# Mutating an antibody Fv against a bacterial bAvd-like domain-containing protein

The starting design was an antibody Fv lying across a largely helical face of a bacterial bAvd-like domain-containing protein.

Target sequence: MEELPIINRAYEVYKSTADINNHLEKRWRYSLGISLENSVLSLLQELIMAKNAPKPIKASYLIKAQSHLEISVLKLRLFLELKIANETKIFQTQSKLAEIGRMLGGWIKSLNNA

Starting design: VH: EVQLVESGGGLIQPGGSLRLSCAASGLTLRDSLLSWVRQAPGKGLEWVSVILSLGSTHYADSVKGRFTISRDNSKNTLYLQMNSLRAEDTAVYYCARVFGSPYSWGQGTLVTVSS VL: DIQMTQSPSSLSASVGDRVTITCQASQDITFYLNWYQQKPGKAPKLLIYDASRLLTGVPSRFSGSGSGTDFTFTISSLQPEDIATYYCQQLDTDEWTFGQGTRLEIK

In silico complex, binder last:
Amino acid sequence: MEELPIINRAYEVYKSTADINNHLEKRWRYSLGISLENSVLSLLQELIMAKNAPKPIKASYLIKAQSHLEISVLKLRLFLELKIANETKIFQTQSKLAEIGRMLGGWIKSLNNA
Amino acid sequence: EVQLVESGGGLIQPGGSLRLSCAASGLTLRDSLLSWVRQAPGKGLEWVSVILSLGSTHYADSVKGRFTISRDNSKNTLYLQMNSLRAEDTAVYYCARVFGSPYSWGQGTLVTVSS
Amino acid sequence: DIQMTQSPSSLSASVGDRVTITCQASQDITFYLNWYQQKPGKAPKLLIYDASRLLTGVPSRFSGSGSGTDFTFTISSLQPEDIATYYCQQLDTDEWTFGQGTRLEIK
């Protein structure tokens, strides 16, 4: 079964965060690293809920997804500021999250117009 | 639409200096990473330099110590200062965004180093 | 720094042929690899990112695979407009090195 583009993009972000965390020092891996993975997984979960939800309640899941997306971007910024992860990988992951953000905005707008 | 426009190329003798500019429109340099890539006539692509979001800079070994990348966010412009130029630096120099949508390359500016 | 080695350096193929180009990294780059197409006199175009992800609008005959150090770019059925030079680029480190390129011609 073919998956929604936004969900595929969120899965790509999850793969990227797993790679970043695999290269963190142990003290960060089980604290900030797991925290980042959980935020990205929560984003993915809310998107799947929005896919499956009846139209009148899809927007509530998408708003939650937006919050998890913004927190994920902030956590990646913290990784940069603490210099605990590779800069190029962080920026690539933030760029993927920015694309998801544009897709989220479009999906929410489409629900308001219906 | 994103546009990247390189300028500052020309003919220079070995040992000389040039400064290349890449003017960006349709994107904000503060929020985007651009890099310099060059291509000698009839040859392949060679990555030259990048300046990352917190200001760290990275260079190809072939240009370290001679080239300096910088940016001016107020002018939305990326720069490459090229010193101690050599014949092997002869190339078309591109400004490029190679990850993060939208992906974009400029048309390039030719630098010729010849006596 | 990471060395990226493409094979072959050039090849000729007929329209409809399956074309395969390889790229080898000198160290593990996980999946952080781009593939580009460059036609004469033009700037390169991105076709594939993260080793296997097709950019929107790129024909489905193009594909990429691999991870670690060995990567493959495939054109499933060569078209006349696919005449170009193809490049890989690693983005695993802060030095974004290219392969030396593969020139593709039609027989």
């Amino acid at each position: 079964m073919e998956e929604l583009p936004i969900i595929n993009r969120a899965y790509e972000v999850y793969k990227s965060t797993a790679d970043i965390n695999n290269h963190l020092e142990k003290r960060w891996r089980y604290s900030l690293g797991i925290s980042l993975e959980n935020s990205v997984l929560s984003l993915l979960q809310e998107l799947i809920m929005a896919k499956n939800a009846p139209k009148p309640i899809k927007a509530s899941y998408l708003i939650k997804a937006q919050s998890h997306l913004e927190i994920s971007v902030l956590k990646l910024r913290l990784f940069l500021e603490l210099k605990i992860a590779n800069e190029t990988k962080i920026f690539q992951t933030q760029s993927k999250l920015a694309e998801i953000g544009r897709m989220l905005g479009g999906w929410i707008k489409s629900l308001n117009n219906a | 639409e994103v546009q990247l426009v390189e300028s500052g190329g020309g003919l220079i003798q070995p040992g000389g200096s040039l400064r290349l500019s890449c003017a960006a429109s349709g994107l904000t340099l503060r929020d985007s990473l651009l890099s310099w890539v060059r291509q000698a006539p009839g040859k392949g692509l060679e990555w030259v330099s990048v300046i990352l979001s917190l200001g760290s800079t990275h260079y190809a070994d072939s240009v370290k110590g001679r080239f300096t990348i910088s940016r001016d966010n107020s002018k939305n412009t990326l720069y490459l200062q090229m010193n101690s130029l050599r014949a092997e630096d002869t190339a078309v120099y591109y400004c490029a965004r190679v990850f993060g949508s939208p992906y974009s390359w400029g048309q390039g500016t030719l630098v010729t180093v010849s006596s | 720094d990471i060395q990226m080695t493409q094979s072959p350096s050039s090849l000729s193929a007929s329209v409809g042929d399956r074309v395969t180009i390889t790229c080898q990294a000198s160290q593990d780059i996980t999946f952080y690899l781009n593939w580009y197409q460059q036609k004469p006199g033009k700037a390169p175009k991105l076709l594939i990112y993260d080793a296997s992800r097709l950019l929107t609008g790129v024909p489905s005959r193009f594909s990429g695979s691999g991870s670690g150090t060995d990567f493959t770019f495939t054109i499933s059925s060569l078209q006349p407009e696919d005449i170009a030079t193809y490049y890989c680029q690693q983005l695993d480190t802060d030095e974004w090195t290219f392969g030396q390129g593969t020139r593709l011609e039609i027989k």

Numbering is sequential along each chain. Heavy-chain Leu33 and Phe99 rested on target Phe91, while light-chain Asp94 and Trp96 hydrogen-bonded to target Thr88. Light-chain Asp50, Arg53 and Asp92 formed salt bridges with target Lys96, Glu12 and Lys89, respectively. However plausible, all structures and binding effects here were computed, not measured.

## Design 1: heavy-chain D31H and F99Y

Heavy-chain Asp31 had no stable target contact, whereas Phe99 lay against target Phe91 and Gln92. Once D31H and F99Y were made, the predicted interaction was severely undermined. No reliable pose emerged. Burying the tyrosine hydroxyl may have been costly, but neither mutation was isolated.

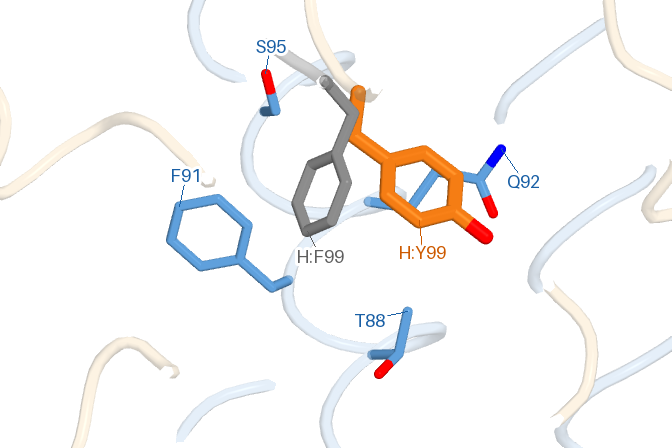
Heavy-chain F99Y, with the old side chain gray, the new one orange, and target residues, including Phe91 and Gln92, blue. These views use one predicted model apiece and draw its polar contacts as dashes; a bond that most other predictions lack is treated as absent in the text.

## Design 2: heavy-chain L54F and light-chain Y32F

Heavy-chain Leu54 touched target Leu80. Light-chain Tyr32 hydrogen-bonded to target Asp19 and also contacted Lys89 and Gln92. Changing both to phenylalanine badly hurt predicted binding. The Fv could not be placed with confidence, leaving added bulk and the missing hydroxyl as possible causes.

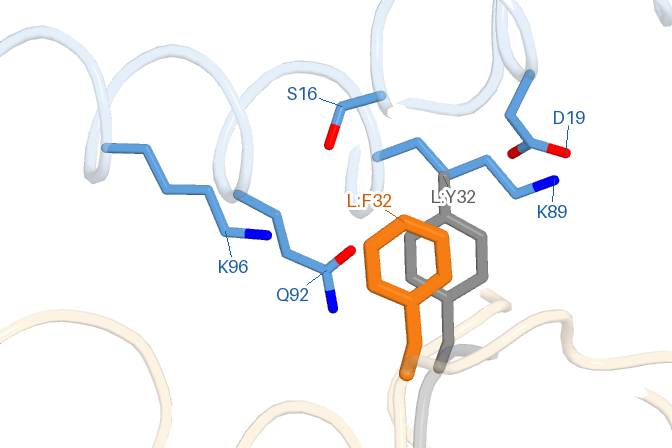
Light-chain Y32F near target Asp19, Lys89 and Gln92.

## Design 3: light-chain Y32Q and D92Y

Light-chain Tyr32 and Asp92 both met target Lys89, through packing and a salt bridge respectively. In the calculations, Y32Q with D92Y appeared to compromise binding greatly. The resulting pose was too uncertain to explain why.

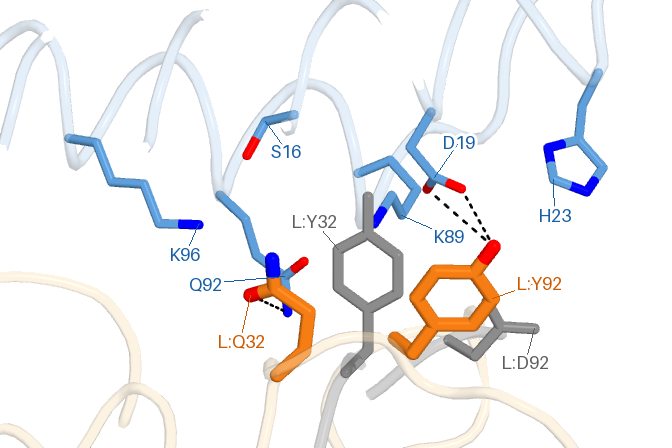
Light-chain Y32Q and D92Y with target Asp19, His23, Lys89 and Gln92.

## Design 4: heavy-chain F99Y and light-chain D92I

Heavy-chain Phe99 covered target Phe91 and Gln92, and light-chain Asp92 paired with target Lys89. With F99Y and D92I in place, the modelled interaction was much weaker, and no dependable pose was found. A second loss involving F99Y cast suspicion on that tyrosine, although it was never tested alone.

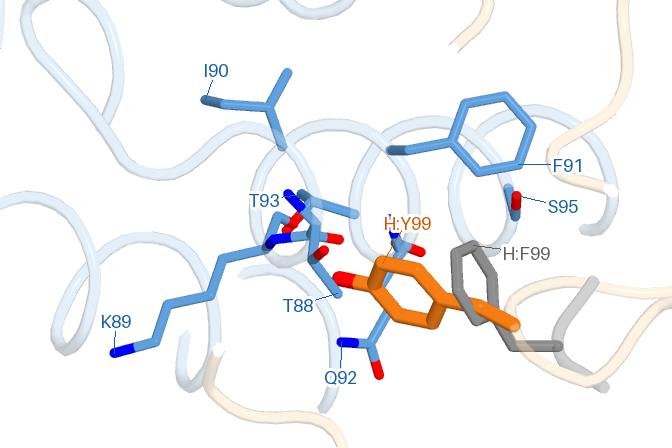
Heavy-chain F99Y, overlaid on the parent's pose, near target Thr88, Phe91, Gln92 and Ser95.

## Design 5: light-chain D94N

Light-chain Asp94 hydrogen-bonded to the side chain and backbone of target Thr88, close to the similarly charged target Glu87. The D94N mutation helped predicted binding, and this design became the parent.

Asparagine kept both bonds and added one to Glu87. An amide has nearly the shape of a carboxylate but is neutral and can donate hydrogen bonds, so it probably relieved repulsion while preserving the fit. Among other gains, heavy-chain His58 bonded to target Glu87 and heavy-chain Leu52 reached target Phe91.

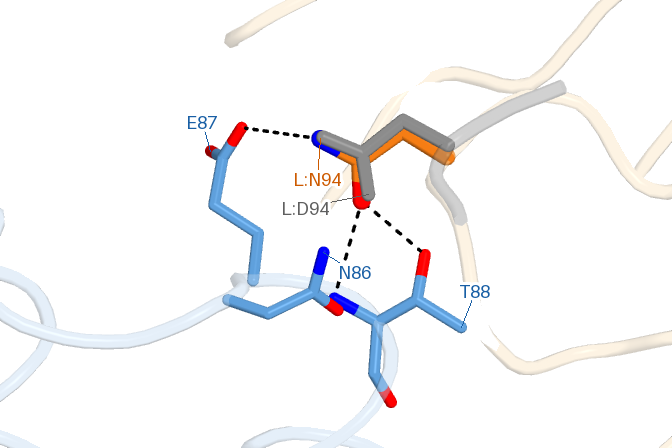
Light-chain D94N beside target Asn86, Glu87 and Thr88.

## Design 6: light-chain F31Q and Y32N

Light-chain Phe31 grazed target Lys15 and Ser16, while its neighbour Tyr32 engaged target Asp19, Lys89 and Gln92. F31Q with Y32N appeared neutral in the predictions, so the parent stayed.

The new asparagine lost the bond to Asp19 but made one to target Lys96, and light-chain Tyr49 switched its bond from target Glu12 to Glu99. Gains and losses may have balanced.

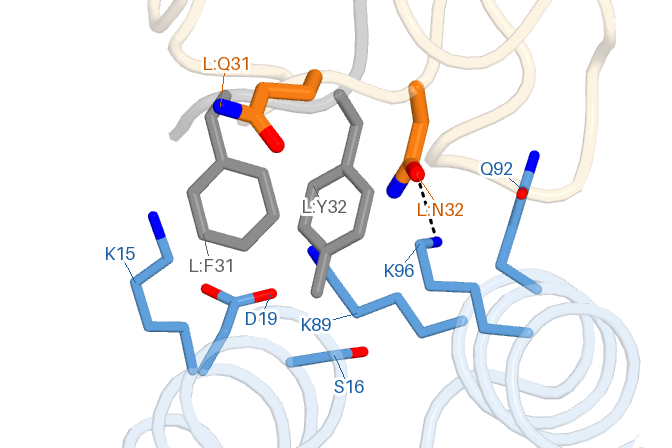
Light-chain Y32N and F31Q near target Lys15, Asp19, Gln92 and Lys96.

## Design 7: heavy-chain S32N and L52F

Heavy-chain Ser32 made no lasting contact, and Leu52 sat against target Glu87 and Phe91. Once S32N and L52F were made, the computed interaction was strengthened, and both were carried forward.

The phenylalanine kept leucine's partners and also covered target Thr88, while the asparagine stayed clear of the target. Broader packing by the ring was the likelier cause, though an indirect contribution from S32N could not be excluded.

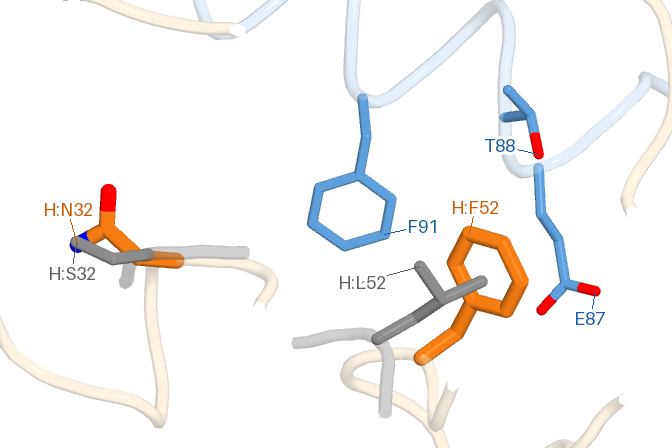
Heavy-chain L52F and S32N with target Glu87, Thr88 and Phe91.

## Design 8: heavy-chain F52M and light-chain N94V

Heavy-chain Phe52 and light-chain Asn94 converged on target Thr88, one packing and the other hydrogen-bonding. The F52M and N94V mutations sharply hurt predicted binding.

Methionine no longer reached Thr88, valine only brushed it, and its bond to the backbone of light-chain Thr93 vanished. Losing so much around one threonine probably accounted for the drop.

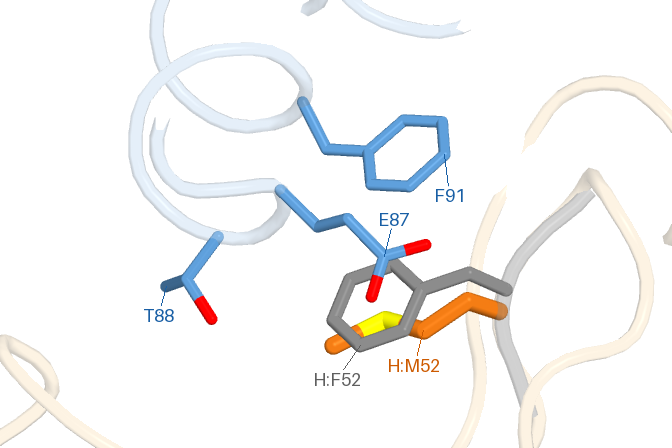
Heavy-chain F52M beside target Glu87, Thr88 and Phe91.

## Design 9: light-chain W96H

Light-chain Trp96 leaned on target Thr88 and hydrogen-bonded to it. As modelled, W96H appeared neutral and was not kept. Histidine made both kinds of contact, suggesting that a smaller nitrogen-bearing ring sufficed.

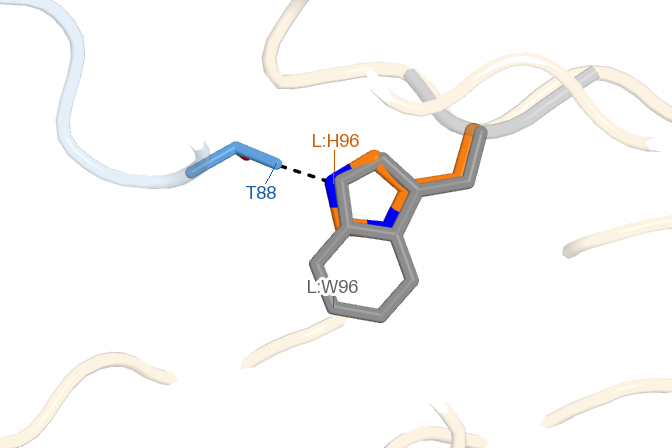
Light-chain W96H next to target Thr88.

## Design 10: heavy-chain G100L

Heavy-chain Gly100 only skimmed target Ser95. Once G100L was made, the predicted interaction remained about that of the parent, which was retained. Leucine bonded to Ser95 through its backbone and touched target Lys96, so the contacts alone did not explain the lack of gain.

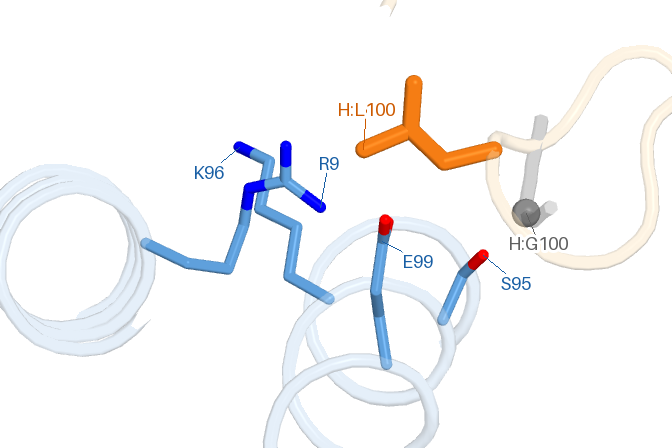
Heavy-chain G100L among target Arg9, Ser95, Lys96 and Glu99.

## Design 11: light-chain D50G and D92E

Light-chain Asp50 paired with target Lys96 while lying near target Glu12. Light-chain Asp92 paired with target Lys89, and its backbone bonded to target Asn86. The D50G and D92E mutations greatly hurt computed binding.

The pose shifted, and glycine held no contact. Glutamate kept the Lys89 bridge but approached the acidic target Asp19. Losing the Lys96 bridge may have loosened the light chain, although either mutation could have contributed.

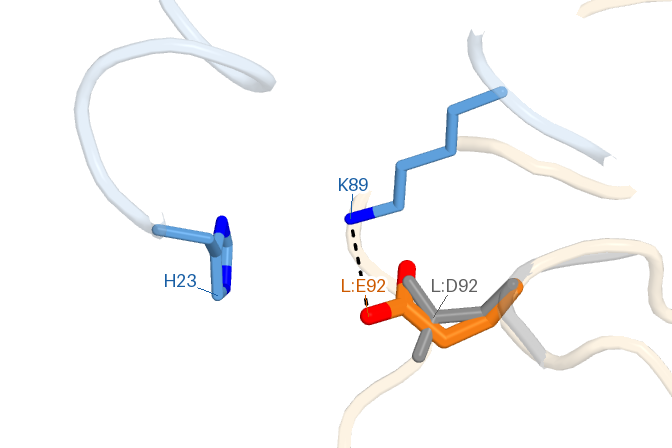
Light-chain D92E with target His23 and Lys89.

## Design 12: heavy-chain L54P and light-chain T30Y

Heavy-chain Leu54 rested on target Leu80 and Glu81, and light-chain Thr30 lightly touched target Asp19. In the calculations, L54P with T30Y appeared neutral, and neither was kept. Proline lost contact while tyrosine packed against Asp19, perhaps an even trade.

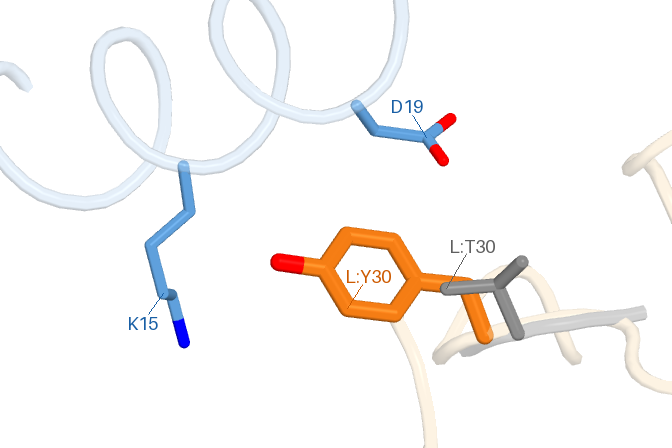
Light-chain T30Y near target Lys15 and Asp19.

## Design 13: heavy-chain F52Y and F99L

Heavy-chain Phe52 and Phe99 shared target Phe91 as a packing partner. After F52Y and F99L, the predicted interaction was heavily undermined.

Tyrosine kept the old packing and added hydrogen bonds to target Thr88. Leucine reached target Thr88 and Ser95 but left Phe91. The lost aromatic contact, or the cost of burying a hydroxyl, may have outweighed the new bonds.

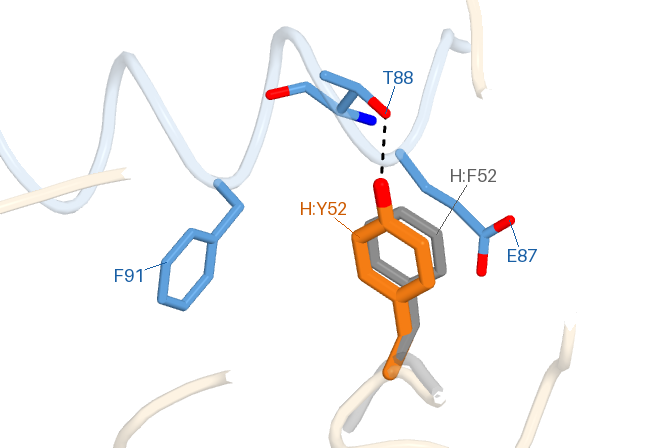
Heavy-chain F52Y with target Glu87, Thr88 and Phe91.

## Design 14: heavy-chain F99Q and light-chain N94Y

Heavy-chain Phe99 contacted target Phe91 and Gln92, and light-chain Asn94 bonded to target Thr88. The F99Q and N94Y mutations severely hurt modelled binding. No trustworthy pose remained, so lost aromatic packing and crowding near Thr88 were only conjectures.

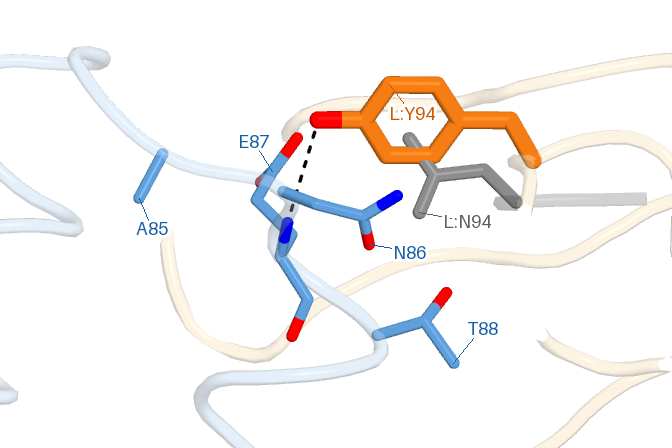
Light-chain N94Y near target Asn86, Glu87 and Thr88.

## Design 15: heavy-chain L54T and light-chain Y49L

Heavy-chain Leu54 lay against target Leu80 and Glu81. Light-chain Tyr49, a framework residue, touched and hydrogen-bonded to target Glu12. In the predictions, L54T with Y49L appeared to boost binding, and this design became the parent.

Threonine hydrogen-bonded to target Glu87, while the new leucine made no persistent contact. Light-chain Arg53 gained a salt bridge to target Glu99, and light-chain Asp50 was no longer close to Glu12. The benefit could have come from the new bond, the rearranged charges or both.

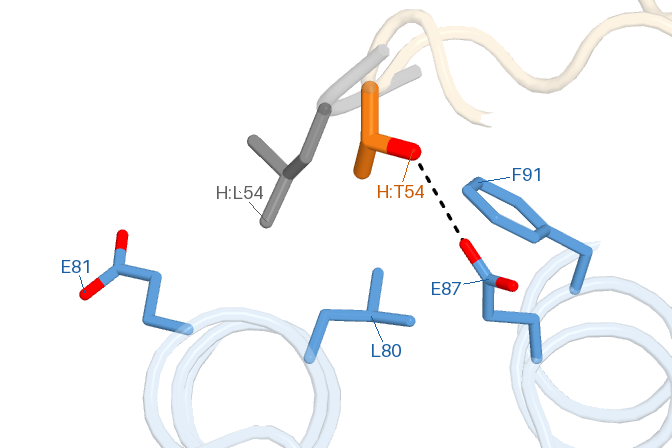
Heavy-chain L54T among target Leu80, Glu81, Glu87 and Phe91.

## Design 16: heavy-chain F52W and light-chain N94H

Heavy-chain Phe52 spanned target Glu87, Thr88 and Phe91, and light-chain Asn94 bonded to Thr88. Once F52W and N94H were made, the computed interaction was far weaker.

Tryptophan kept the packing and bonded to Glu87, but heavy-chain Thr54 lost its own bond there. Histidine scarcely reached Thr88, which also lost its bond to light-chain Thr93. The larger rings may have pried this polar network apart.

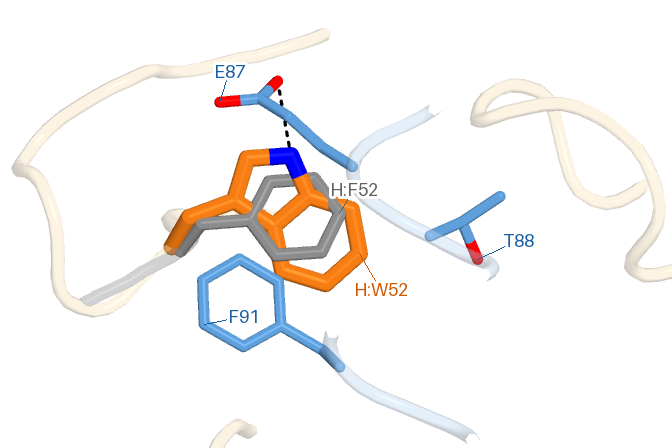
Heavy-chain F52W beside target Glu87, Thr88 and Phe91.

## Design 17: light-chain D92F and T93S

Light-chain Asp92 bridged to target Lys89 near the acidic target Asp19, and the backbone of light-chain Thr93 bonded to target Thr88. D92F with T93S was neutral for predicted binding, leaving the parent unchanged.

Phenylalanine settled against target His23 and Lys89. Serine preserved the bond to Thr88, as was reasonable for a backbone contact.

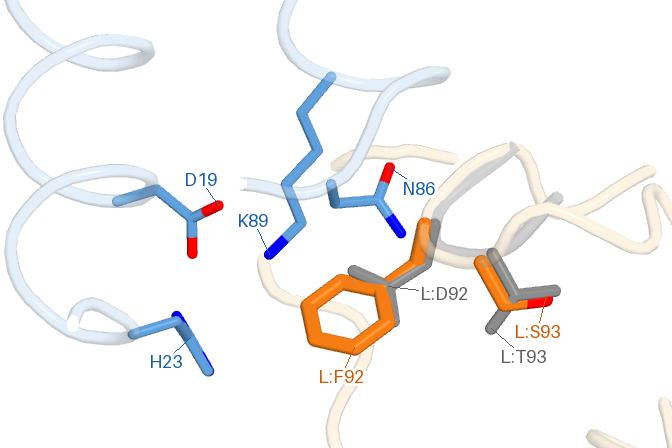
Light-chain D92F and T93S with target Asp19, His23, Asn86 and Lys89.

## Design 18: light-chain D92F

Light-chain Asp92, the partner of target Lys89, was now mutated alone. As computed, D92F appeared neutral and was not adopted. The ring again met target His23 and Lys89. Packing and relief of repulsion from target Asp19 plausibly offset the lost salt bridge.

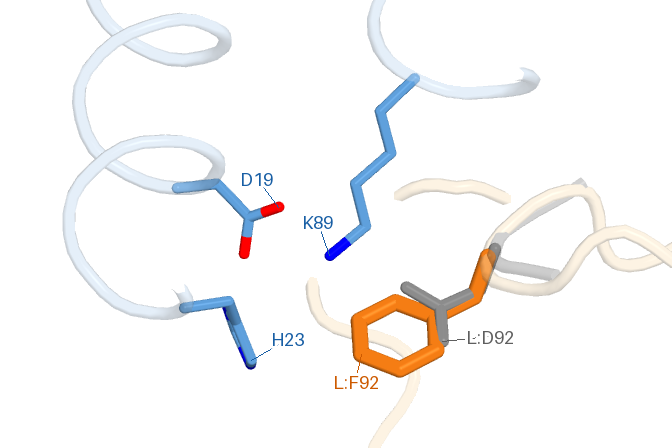
Light-chain D92F near target Asp19, His23 and Lys89.

## The best design

Design 15 was best overall, with predicted binding far better than at the start. It carried heavy-chain S32N, L52F and L54T, and light-chain Y49L and D94N.

Final design: VH: EVQLVESGGGLIQPGGSLRLSCAASGLTLRDNLLSWVRQAPGKGLEWVSVIFSTGSTHYADSVKGRFTISRDNSKNTLYLQMNSLRAEDTAVYYCARVFGSPYSWGQGTLVTVSS VL: DIQMTQSPSSLSASVGDRVTITCQASQDITFYLNWYQQKPGKAPKLLILDASRLLTGVPSRFSGSGSGTDFTFTISSLQPEDIATYYCQQLDTNEWTFGQGTRLEIK

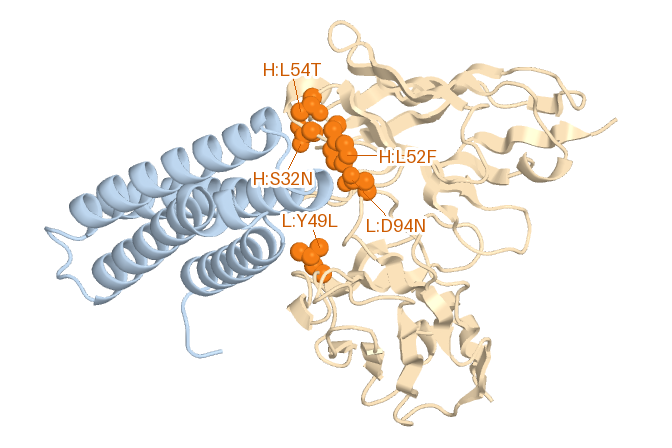
The whole final complex, with the target pale blue, the binder pale orange and side chains that differ from the start as orange spheres.

## What this target wants from a binder

The predictions favored aromatic packing on target Phe91 and uncharged hydrogen-bonding partners for target Glu87 and Thr88. Phenylalanine was preferred at heavy-chain positions 52 and 99. Every design that replaced either phenylalanine fared much worse, although each carried a second mutation.

The clearest preference, shown by a single mutation, was for asparagine over aspartate at light-chain position 94. Designs with valine, tyrosine or histidine there did poorly, again alongside other mutations. Tryptophan or histidine at light-chain position 96 also served Thr88, while heavy-chain Thr54, Ser56 and His58 surrounded Glu87.

Elsewhere, the predictions tentatively favored keeping light-chain Asp50 opposite target Lys96. Light-chain position 92 accepted aspartate or phenylalanine, whereas pairs containing tyrosine, isoleucine or glutamate there fared badly. Some substitutions were tolerated without gain at light-chain positions 30 to 32 and heavy-chain position 100. Above all, the predictions argued against negative charge beside Glu87, against side chains that give up the hydrogen bonds to Thr88, and against removing aromatic contact with Phe91.